The target is a TetR family transcriptional regulator from Actinomycetes.

Target sequence: MHYLAMDLKLPEPAKDRRVRRSRAALMRAAVELVTERGTAAVALSDIAEAADVSRRVVYQHFGDRDTLLLEAGLDLARRELLPRLMDCPPETSGRDRALAVSRHFAEHRVFYRALLTGSCAFALDRGLISLLLPVNRQSVRQLYGDRLDPQTVDDMATFLAGGGAAFVTAWVVEAADPLDPEAFTDRLLRVTSVLSTAAHHQSADAPETAVPPSVGTSALEDRP

Starting binder sequence: MKLTKDELYDAMFQLSDAMSDHKEFVQKYGGDSPEFKKEADKIWDEMSKLMEFLEKELKEVES

Co-folded model of the target and the binder:
Amino acid sequence: MHYLAMDLKLPEPAKDRRVRRSRAALMRAAVELVTERGTAAVALSDIAEAADVSRRVVYQHFGDRDTLLLEAGLDLARRELLPRLMDCPPETSGRDRALAVSRHFAEHRVFYRALLTGSCAFALDRGLISLLLPVNRQSVRQLYGDRLDPQTVDDMATFLAGGGAAFVTAWVVEAADPLDPEAFTDRLLRVTSVLSTAAHHQSADAPETAVPPSVGTSALEDRP
Amino acid sequence: MKLTKDELYDAMFQLSDAMSDHKEFVQKYGGDSPEFKKEADKIWDEMSKLMEFLEKELKEVES
Repeated sequence: MHYLAMDLKLPEPAKDRRVRRSRAALMRAAVELVTERGTAAVALSDIAEAADVSRRVVYQHFGDRDTLLLEAGLDLARRELLPRLMDCPPETSGRDRALAVSRHFAEHRVFYRALLTGSCAFALDRGLISLLLPVNRQSVRQLYGDRLDPQTVDDMATFLAGGGAAFVTAWVVEAADPLDPEAFTDRLLRVTSVLSTAAHHQSADAPETAVPPSVGTSALEDRP
Repeated sequence: MKLTKDELYDAMFQLSDAMSDHKEFVQKYGGDSPEFKKEADKIWDEMSKLMEFLEKELKEVES
């Protein structure tokens, strides 16, 4: 029976409710301090002190600052973004889901910008994509109906997640203050509308079972 | 030469912060310079060796 000995990845036995509370306190303290200071360069000991958690517990749960910050960012999205996306009725437009994403990143812009320009940016981007993949699958089904096979749904969901993440990241990092989530949402939906319009034209010529064509050959110009 | 457990955690936290800061600095300012990358890797390697030493010392103190 191995007691402890630096096994930082130990999953949850029941005695670990105190461990879960300590982890949550650390992650929330990290979000708060990064947001307050406008930088990811917050001393790990400051986070431990703010959470009232020992340095040993910090080391055992996360090991280093980058891991703590990454897990804090994913925890924030899991607590505050994902429920809003799961609560959207299936029949509502994709606009409501896109707006929820845009608002979440705007509400936490200082935190996300600090992480997305720091040493854990790639890992955070990958983690957020993975967290939102089920929502992206739902969006693909809404855009193209049940005519797509499961592999194509997964491939489209991955494609849209990657493209969406790049778009959100550029907006959070580069756009002028203040961020406008409604305007940004409209930009995202414009891309999606172009893709759906191209697919609809192809489907109308070959009813129901047709695979949508490539969007790049039929980019529609909006009338400004 | 006989660091306490608290001193080891303090040193490990300071080194961890420095390693994270180094990664961020390289990401922001490194560009495509092979000479910059080579020097950044040397610094990373030295910090990694020190972290390995501190982790070994911690295991000895906790055993």

All structures and effects described here are computed, and none has been measured experimentally.

## Candidate 1

The substitution is leucine 58 to arginine, in the binder's second helix, where the leucine only grazes target Tyr59. It is predicted to diminish binding, and the starting design remains the running best. No reliable pose emerges. A positive charge may be unwelcome near the target's arginines, but so faint an original contact explains little.

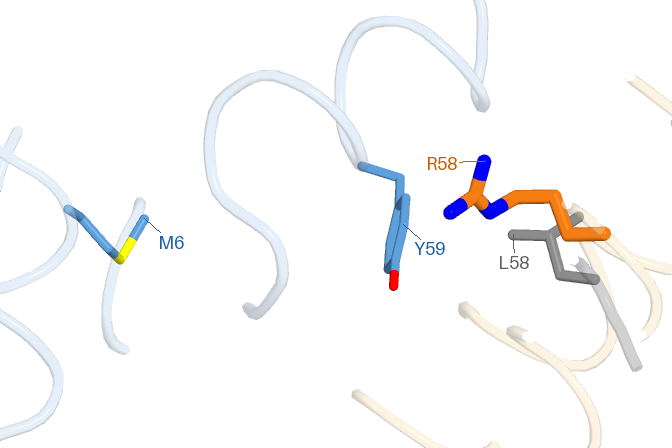
Leucine 58 to arginine beside target Met6 and Tyr59, with the old side chain in gray, the new one in orange and target residues in blue. Each close-up shows one of several predicted models, with close polar atoms joined by dashes; the text goes by what most predictions agree on, which may be fewer bonds.

## Candidate 2

This candidate combines aspartate 17 to glutamate, serine 20 to aspartate and lysine 59 to asparagine. In the first helix, Asp17 rests against target Ala43, hydrogen-bonds to the Leu44 backbone and forms a salt bridge with Arg65, while Ser20 hydrogen-bonds to target Asp66. Lys59, in the second helix, has no stable contact.

The set is predicted to diminish binding sharply and is dropped. Its placement on the target is uncertain. Repulsion between the new Asp20 and target Asp66 is plausible, as is a poor fit of the longer Glu17.

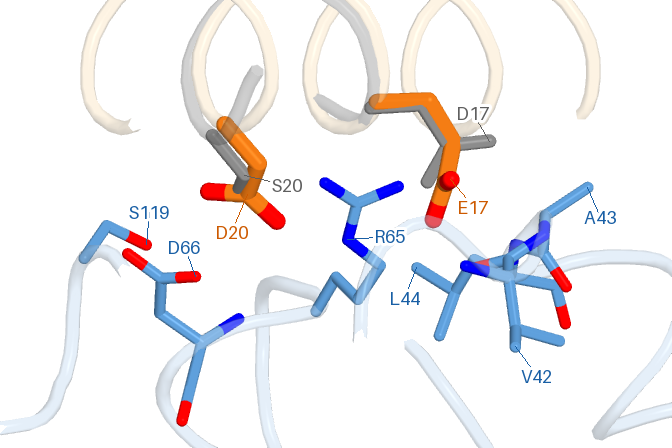
Aspartate 17 to glutamate and serine 20 to aspartate, with target Ala43, Leu44, Arg65 and Asp66.

## Candidate 3

Aspartate 21 to tyrosine replaces a first-helix residue that forms a salt bridge with target Arg65. A large loss of binding is predicted, so the running best stands. The complex has no dependable model, but a bulky, neutral ring probably cannot replace the charge pairing.

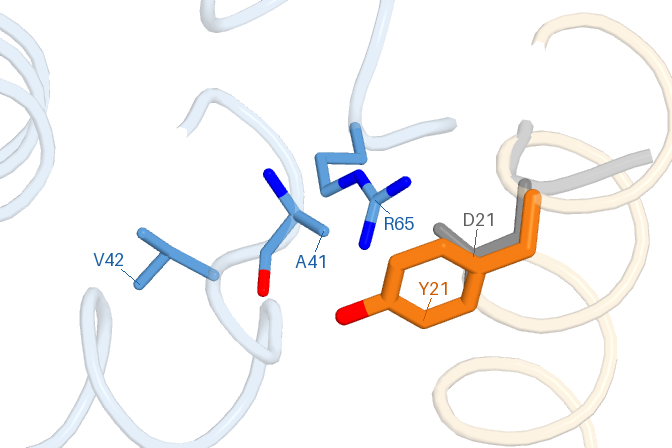
Aspartate 21 to tyrosine near target Ala41, Val42 and Arg65.

## Candidate 4

The substitutions are aspartate 10 to tyrosine, glutamate 24 to tyrosine and glutamine 27 to methionine, all in the first helix. Asp10 forms a salt bridge with target Arg55, Glu24 lies against target Gly118, and Gln27 brushes the same region of the target.

Together they are predicted to boost binding, and this becomes the running best. Tyr10 lies against target Arg55, Tyr24 covers Thr117 and Gly118, and Met27 touches those two only lightly. Binder Phe13 gains contact with target Tyr59. At target Arg65, binder Ser16 loses a backbone hydrogen bond and Asp17 trades its salt bridge for one. The rings may help by burying more surface, although no substitution can be credited individually.

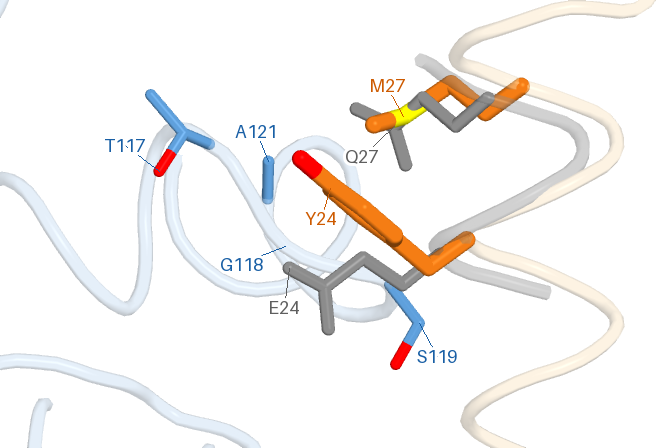
Glutamate 24 to tyrosine and glutamine 27 to methionine, with target Thr117, Gly118, Ser119 and Ala121.

## Candidate 5

Glutamate 55 to proline alters a second-helix residue that hydrogen-bonds to target Tyr59. It is predicted to diminish binding greatly and is not retained. No trustworthy pose is found. Proline lacks the backbone amide hydrogen that a helix needs, so distortion of the binder is a likely cause.

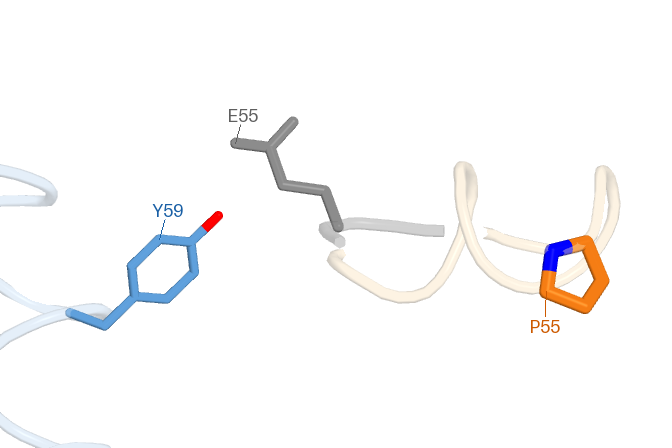
Glutamate 55 to proline beside target Tyr59.

## Candidate 6

Glutamine 14 to alanine shortens a first-helix side chain that just reaches target Ser45. The change is predicted to boost binding and joins the running best. Ala14 makes no lasting contact, and the model loses both the packing of binder Phe13 against target Ser45 and the hydrogen bond from binder Glu55 to target Tyr59. These contacts do not explain the gain, which may reflect alanine's preference for helices.

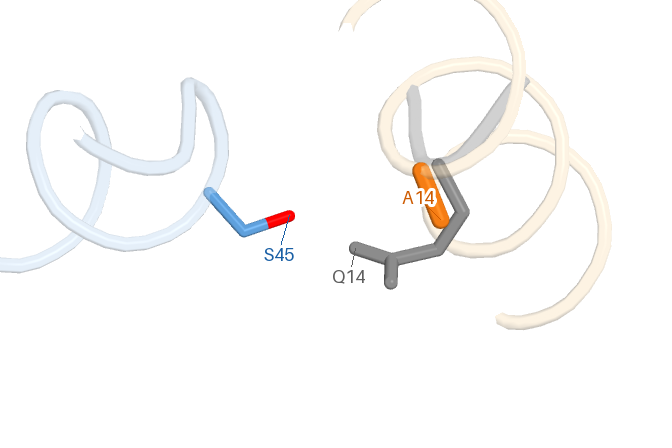
Glutamine 14 to alanine beside target Ser45.

## Candidate 7

Serine 16 to lysine, aspartate 17 to glutamine and aspartate 21 to tyrosine are made together. Ser16 skims target Asp64, Asp17 hydrogen-bonds to the target's Leu44 backbone, and in the running best both aspartates form salt bridges with target Arg65.

Predicted binding falls steeply, and the candidate is discarded. Its pose is unresolved, but removing the acids and adding a lysine probably makes this stretch a poor match for the arginine. Tyr21 alone is already unfavorable in candidate 3, so the other effects cannot be separated.

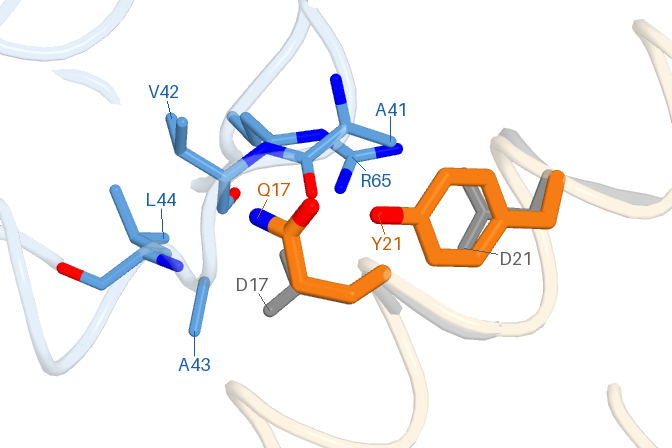
Aspartate 21 to tyrosine and aspartate 17 to glutamine, with target Val42, Ala43, Leu44 and Arg65.

## Candidate 8

This candidate carries tyrosine 9 to glycine, aspartate 17 to glutamine and serine 20 to lysine. Tyr9, early in the first helix, lies against target Arg55, Arg56 and Tyr59. Asp17 engages target Leu44 and Arg65, and Ser20 hydrogen-bonds to target Asp66 and Ser119.

The combination is predicted to diminish binding severely, leaving the running best unchanged. No clear binding mode results. Glycine removes a broad packing surface and may loosen the helix, glutamine gives up a charge, and lysine may crowd the site. Any of these could be responsible.

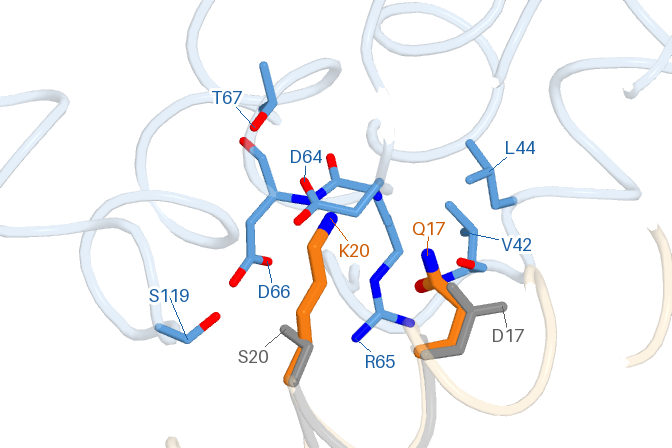
Aspartate 17 to glutamine and serine 20 to lysine, with target Leu44, Arg65, Asp66 and Ser119.

## Candidate 9

Tyrosine 10 to aspartate and tyrosine 24 to glutamate restore the starting residues, alongside lysine 28 to leucine. Tyr10 contacts target Ser45 and Arg55. Tyr24 spans target Thr117 to Ser119 and hydrogen-bonds to the Thr117 backbone, whereas Lys28 has no steady partner.

A large drop in binding is predicted, and the tyrosines are kept. Asp10 recovers its salt bridge with target Arg55, Glu24 contacts only Gly118, and Leu28 grazes Thr117. Binder Met27 settles against target Gly118 and Ser119, while binder Ser20 loses its bond to target Asp66. At least one tyrosine probably contributes more than the acid it replaced, though Leu28 may share the blame.

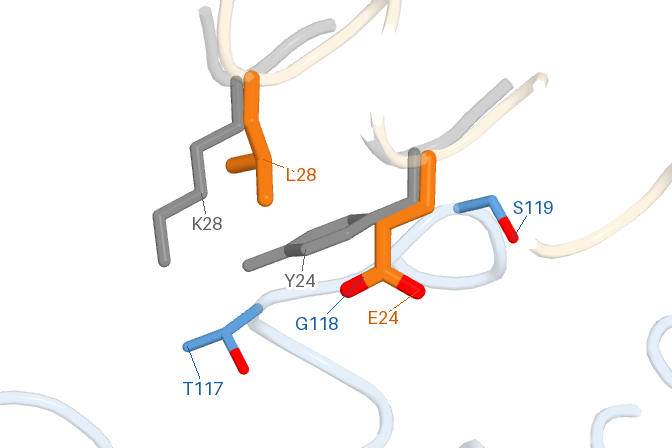
Tyrosine 24 to glutamate and lysine 28 to leucine, with target Thr117, Gly118 and Ser119.

## Candidate 10

The substitutions are aspartate 6 to leucine, tyrosine 10 to isoleucine and tyrosine 24 to tryptophan. Asp6 forms a salt bridge with target Arg55, which Tyr10 also contacts, and Tyr24 covers the target's Thr117 to Ser119.

They are predicted to diminish binding strongly and are set aside. The binder cannot be placed with confidence. Target Arg55 would lose both an acidic and an aromatic partner, and tryptophan may fit poorly at position 24, but the causes are not isolated.

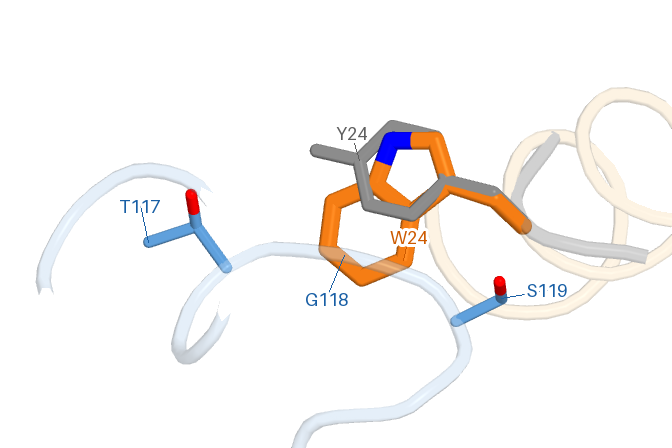
Tyrosine 24 to tryptophan beside target Thr117, Gly118 and Ser119.

## Candidate 11

Serine 20 to alanine removes a hydroxyl from a residue that hydrogen-bonds to target Asp66 and Ser119. Binding is predicted to weaken greatly, so the serine stays. Although there is no reliable pose to inspect, sensitivity to so small a change suggests that this polar site favors a compact hydrogen-bonding group.

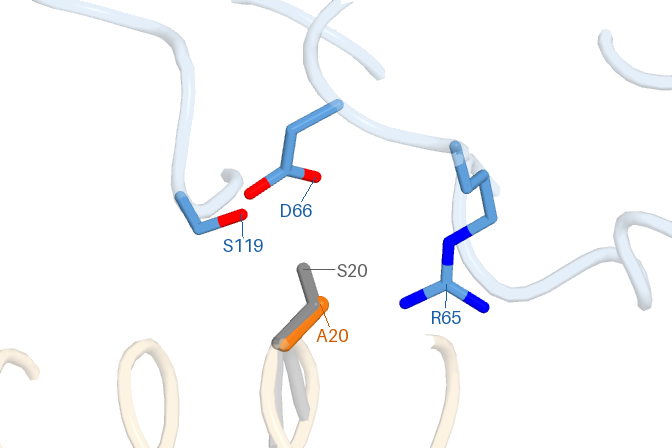
Serine 20 to alanine among target Arg65, Asp66 and Ser119.

## Candidate 12

Aspartate 17 to glutamate is now made alone. The aspartate hydrogen-bonds to the target's Leu44 backbone and holds Arg65 through packing, a backbone hydrogen bond and a salt bridge. The substitution is predicted to diminish binding drastically and is not adopted. The pose becomes uncertain. Because the charge is preserved, the extra methylene probably misplaces the carboxylate, which could also account for candidate 2.

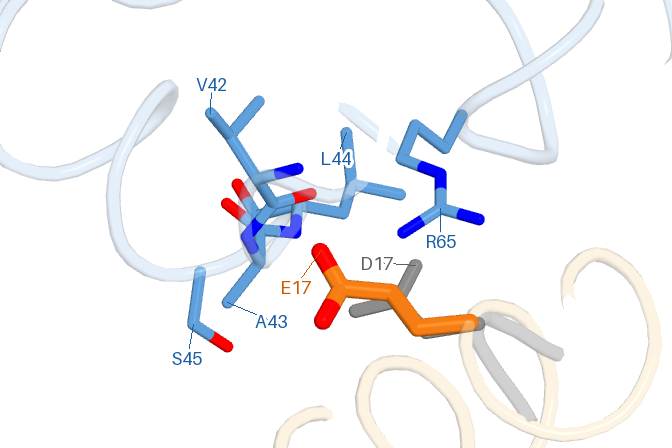
Aspartate 17 to glutamate, with target Ala43, Leu44, Ser45 and Arg65.

## Candidate 13

Phenylalanine 13 to glutamate changes a first-helix residue nestled among target Leu44, Arg55, Val58 and Tyr59. Much poorer binding is predicted, and the running best is unchanged. No convincing complex forms in the model. Burying a carboxylate in this largely nonpolar patch probably costs more than the nearby arginine can repay.

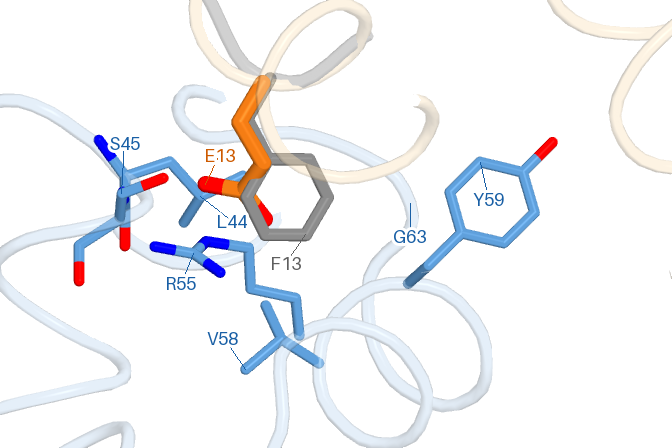
Phenylalanine 13 to glutamate among target Leu44, Arg55, Val58 and Tyr59.

## Candidate 14

This candidate combines methionine 12 to leucine, serine 16 to asparagine and tyrosine 24 to glutamine. Met12 rests on target Tyr59, Ser16 lightly touches target Asp64, and Tyr24 lies across target Thr117 to Ser119.

The set is predicted to diminish binding by a wide margin and is dropped. With the pose in doubt, the cause is unclear. Loss of the ring at position 24 would fit candidate 9, but the altered shapes at positions 12 and 16 could also matter.

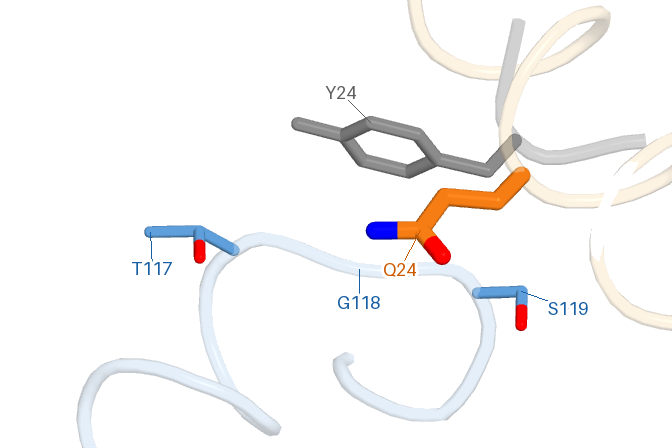
Tyrosine 24 to glutamine beside target Thr117, Gly118 and Ser119.

## Candidate 15

Phenylalanine 13 to leucine replaces the ring that sits against target Leu44, Arg55, Val58 and Tyr59. It is predicted to boost binding, giving a new running best.

Leu13 keeps the same partners. Binder Ser16 gains a hydrogen bond to the target's Gly63 backbone, and binder Asp17 shifts its packing from target Arg65 to Ala43 and Leu44. Binder Ser20 and Tyr24 lose their hydrogen bonds to target Asp66 and Thr117, respectively. The smaller side chain may let the helix seat better while keeping the patch nonpolar, as glutamate cannot.

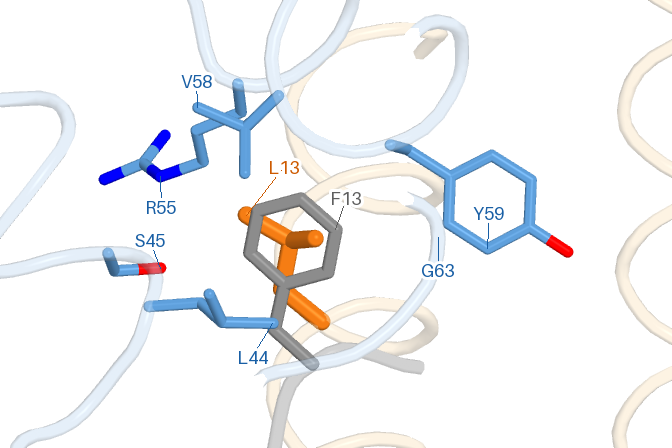
Phenylalanine 13 to leucine among target Leu44, Arg55, Val58, Tyr59 and Gly63.

## Candidate 16

Glutamate 55 to alanine trims a residue that, in the running best, touches and hydrogen-bonds to target Tyr59. Predicted binding is essentially unchanged, and the glutamate is retained. Ala55 has no stable contact, and binder Met51 also loses its packing against target Tyr59. These interactions appear dispensable, which supports helix distortion as the explanation for proline's effect in candidate 5.

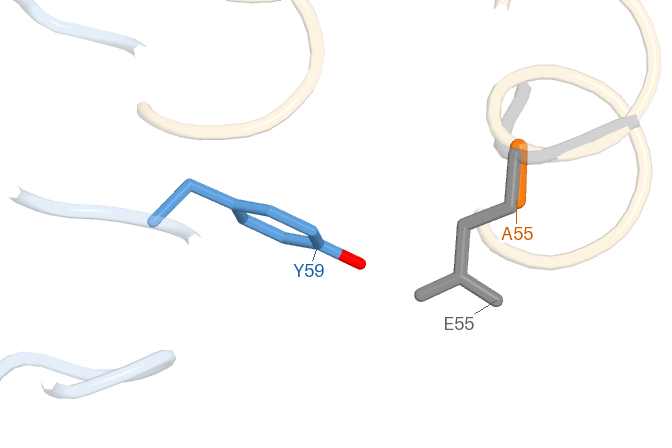
Glutamate 55 to alanine beside target Tyr59.

## Candidate 17

Lysine 5 to alanine affects a first-helix residue with no persistent target contact. The substitution is predicted to boost binding and is carried forward. Ala5 also stays clear of the target, so contacts offer no explanation. A steadier helix or less positive charge near the target's Arg55 and Arg56 might contribute.

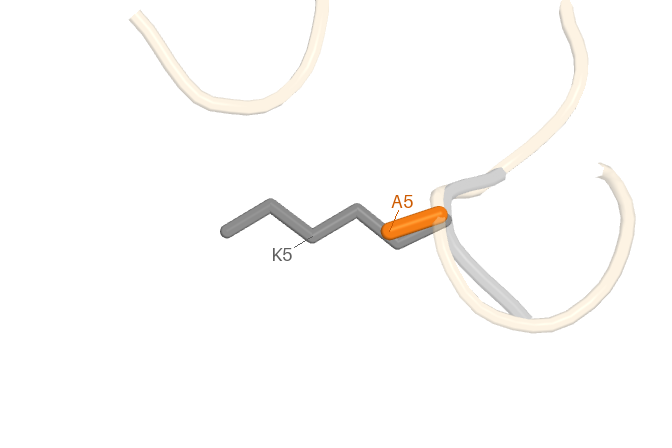
Lysine 5 to alanine, with no target residue near enough to be drawn.

## Final design

Candidate 17 is the best overall. It differs from the start by Ala5, Tyr10, Leu13, Ala14, Tyr24 and Met27, and it is predicted to bind far better, with a confidently modelled interface.

Final sequence: MKLTADELYYAMLALSDAMSDHKYFVMKYGGDSPEFKKEADKIWDEMSKLMEFLEKELKEVES

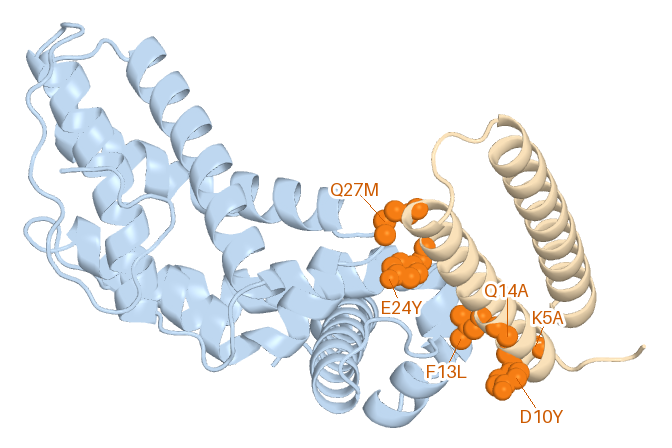
The final complex, with the target in pale blue, the binder in pale orange and side chains that differ from the start as orange spheres.

## What the target favors

The predictions favor a binder whose first helix carries most of the interface. Position 13 needs a nonpolar side chain against target Leu44, Arg55, Val58 and Tyr59, with leucine preferred to phenylalanine. Around it, binder Tyr9, Tyr10 and Met12 cover the target's Arg55 and Tyr59 region, and binder Asp6 pairs with Arg55. Further along, binder Tyr24 and Met27 cover target Gly118, and Lys23 pairs with target Asp66. These surrounding residues are varied only in combinations or not at all, so their individual value is less certain.

Between the two regions, the predictions favor short polar side chains: aspartate at binder position 17 for the target's Leu44 backbone, serine at 20 beside target Arg65, and aspartate at 21 for a salt bridge with that arginine. Binder Ser16 adds a hydrogen bond to the target's Gly63 backbone. Alanine is favored at the peripheral positions 5 and 14 and tolerated at 55.

The changes to avoid, by these predictions, are an acid at binder position 13, a longer side chain at 17, loss of the hydroxyl at 20, tyrosine in place of the acid at 21, proline at 55 and arginine at 58.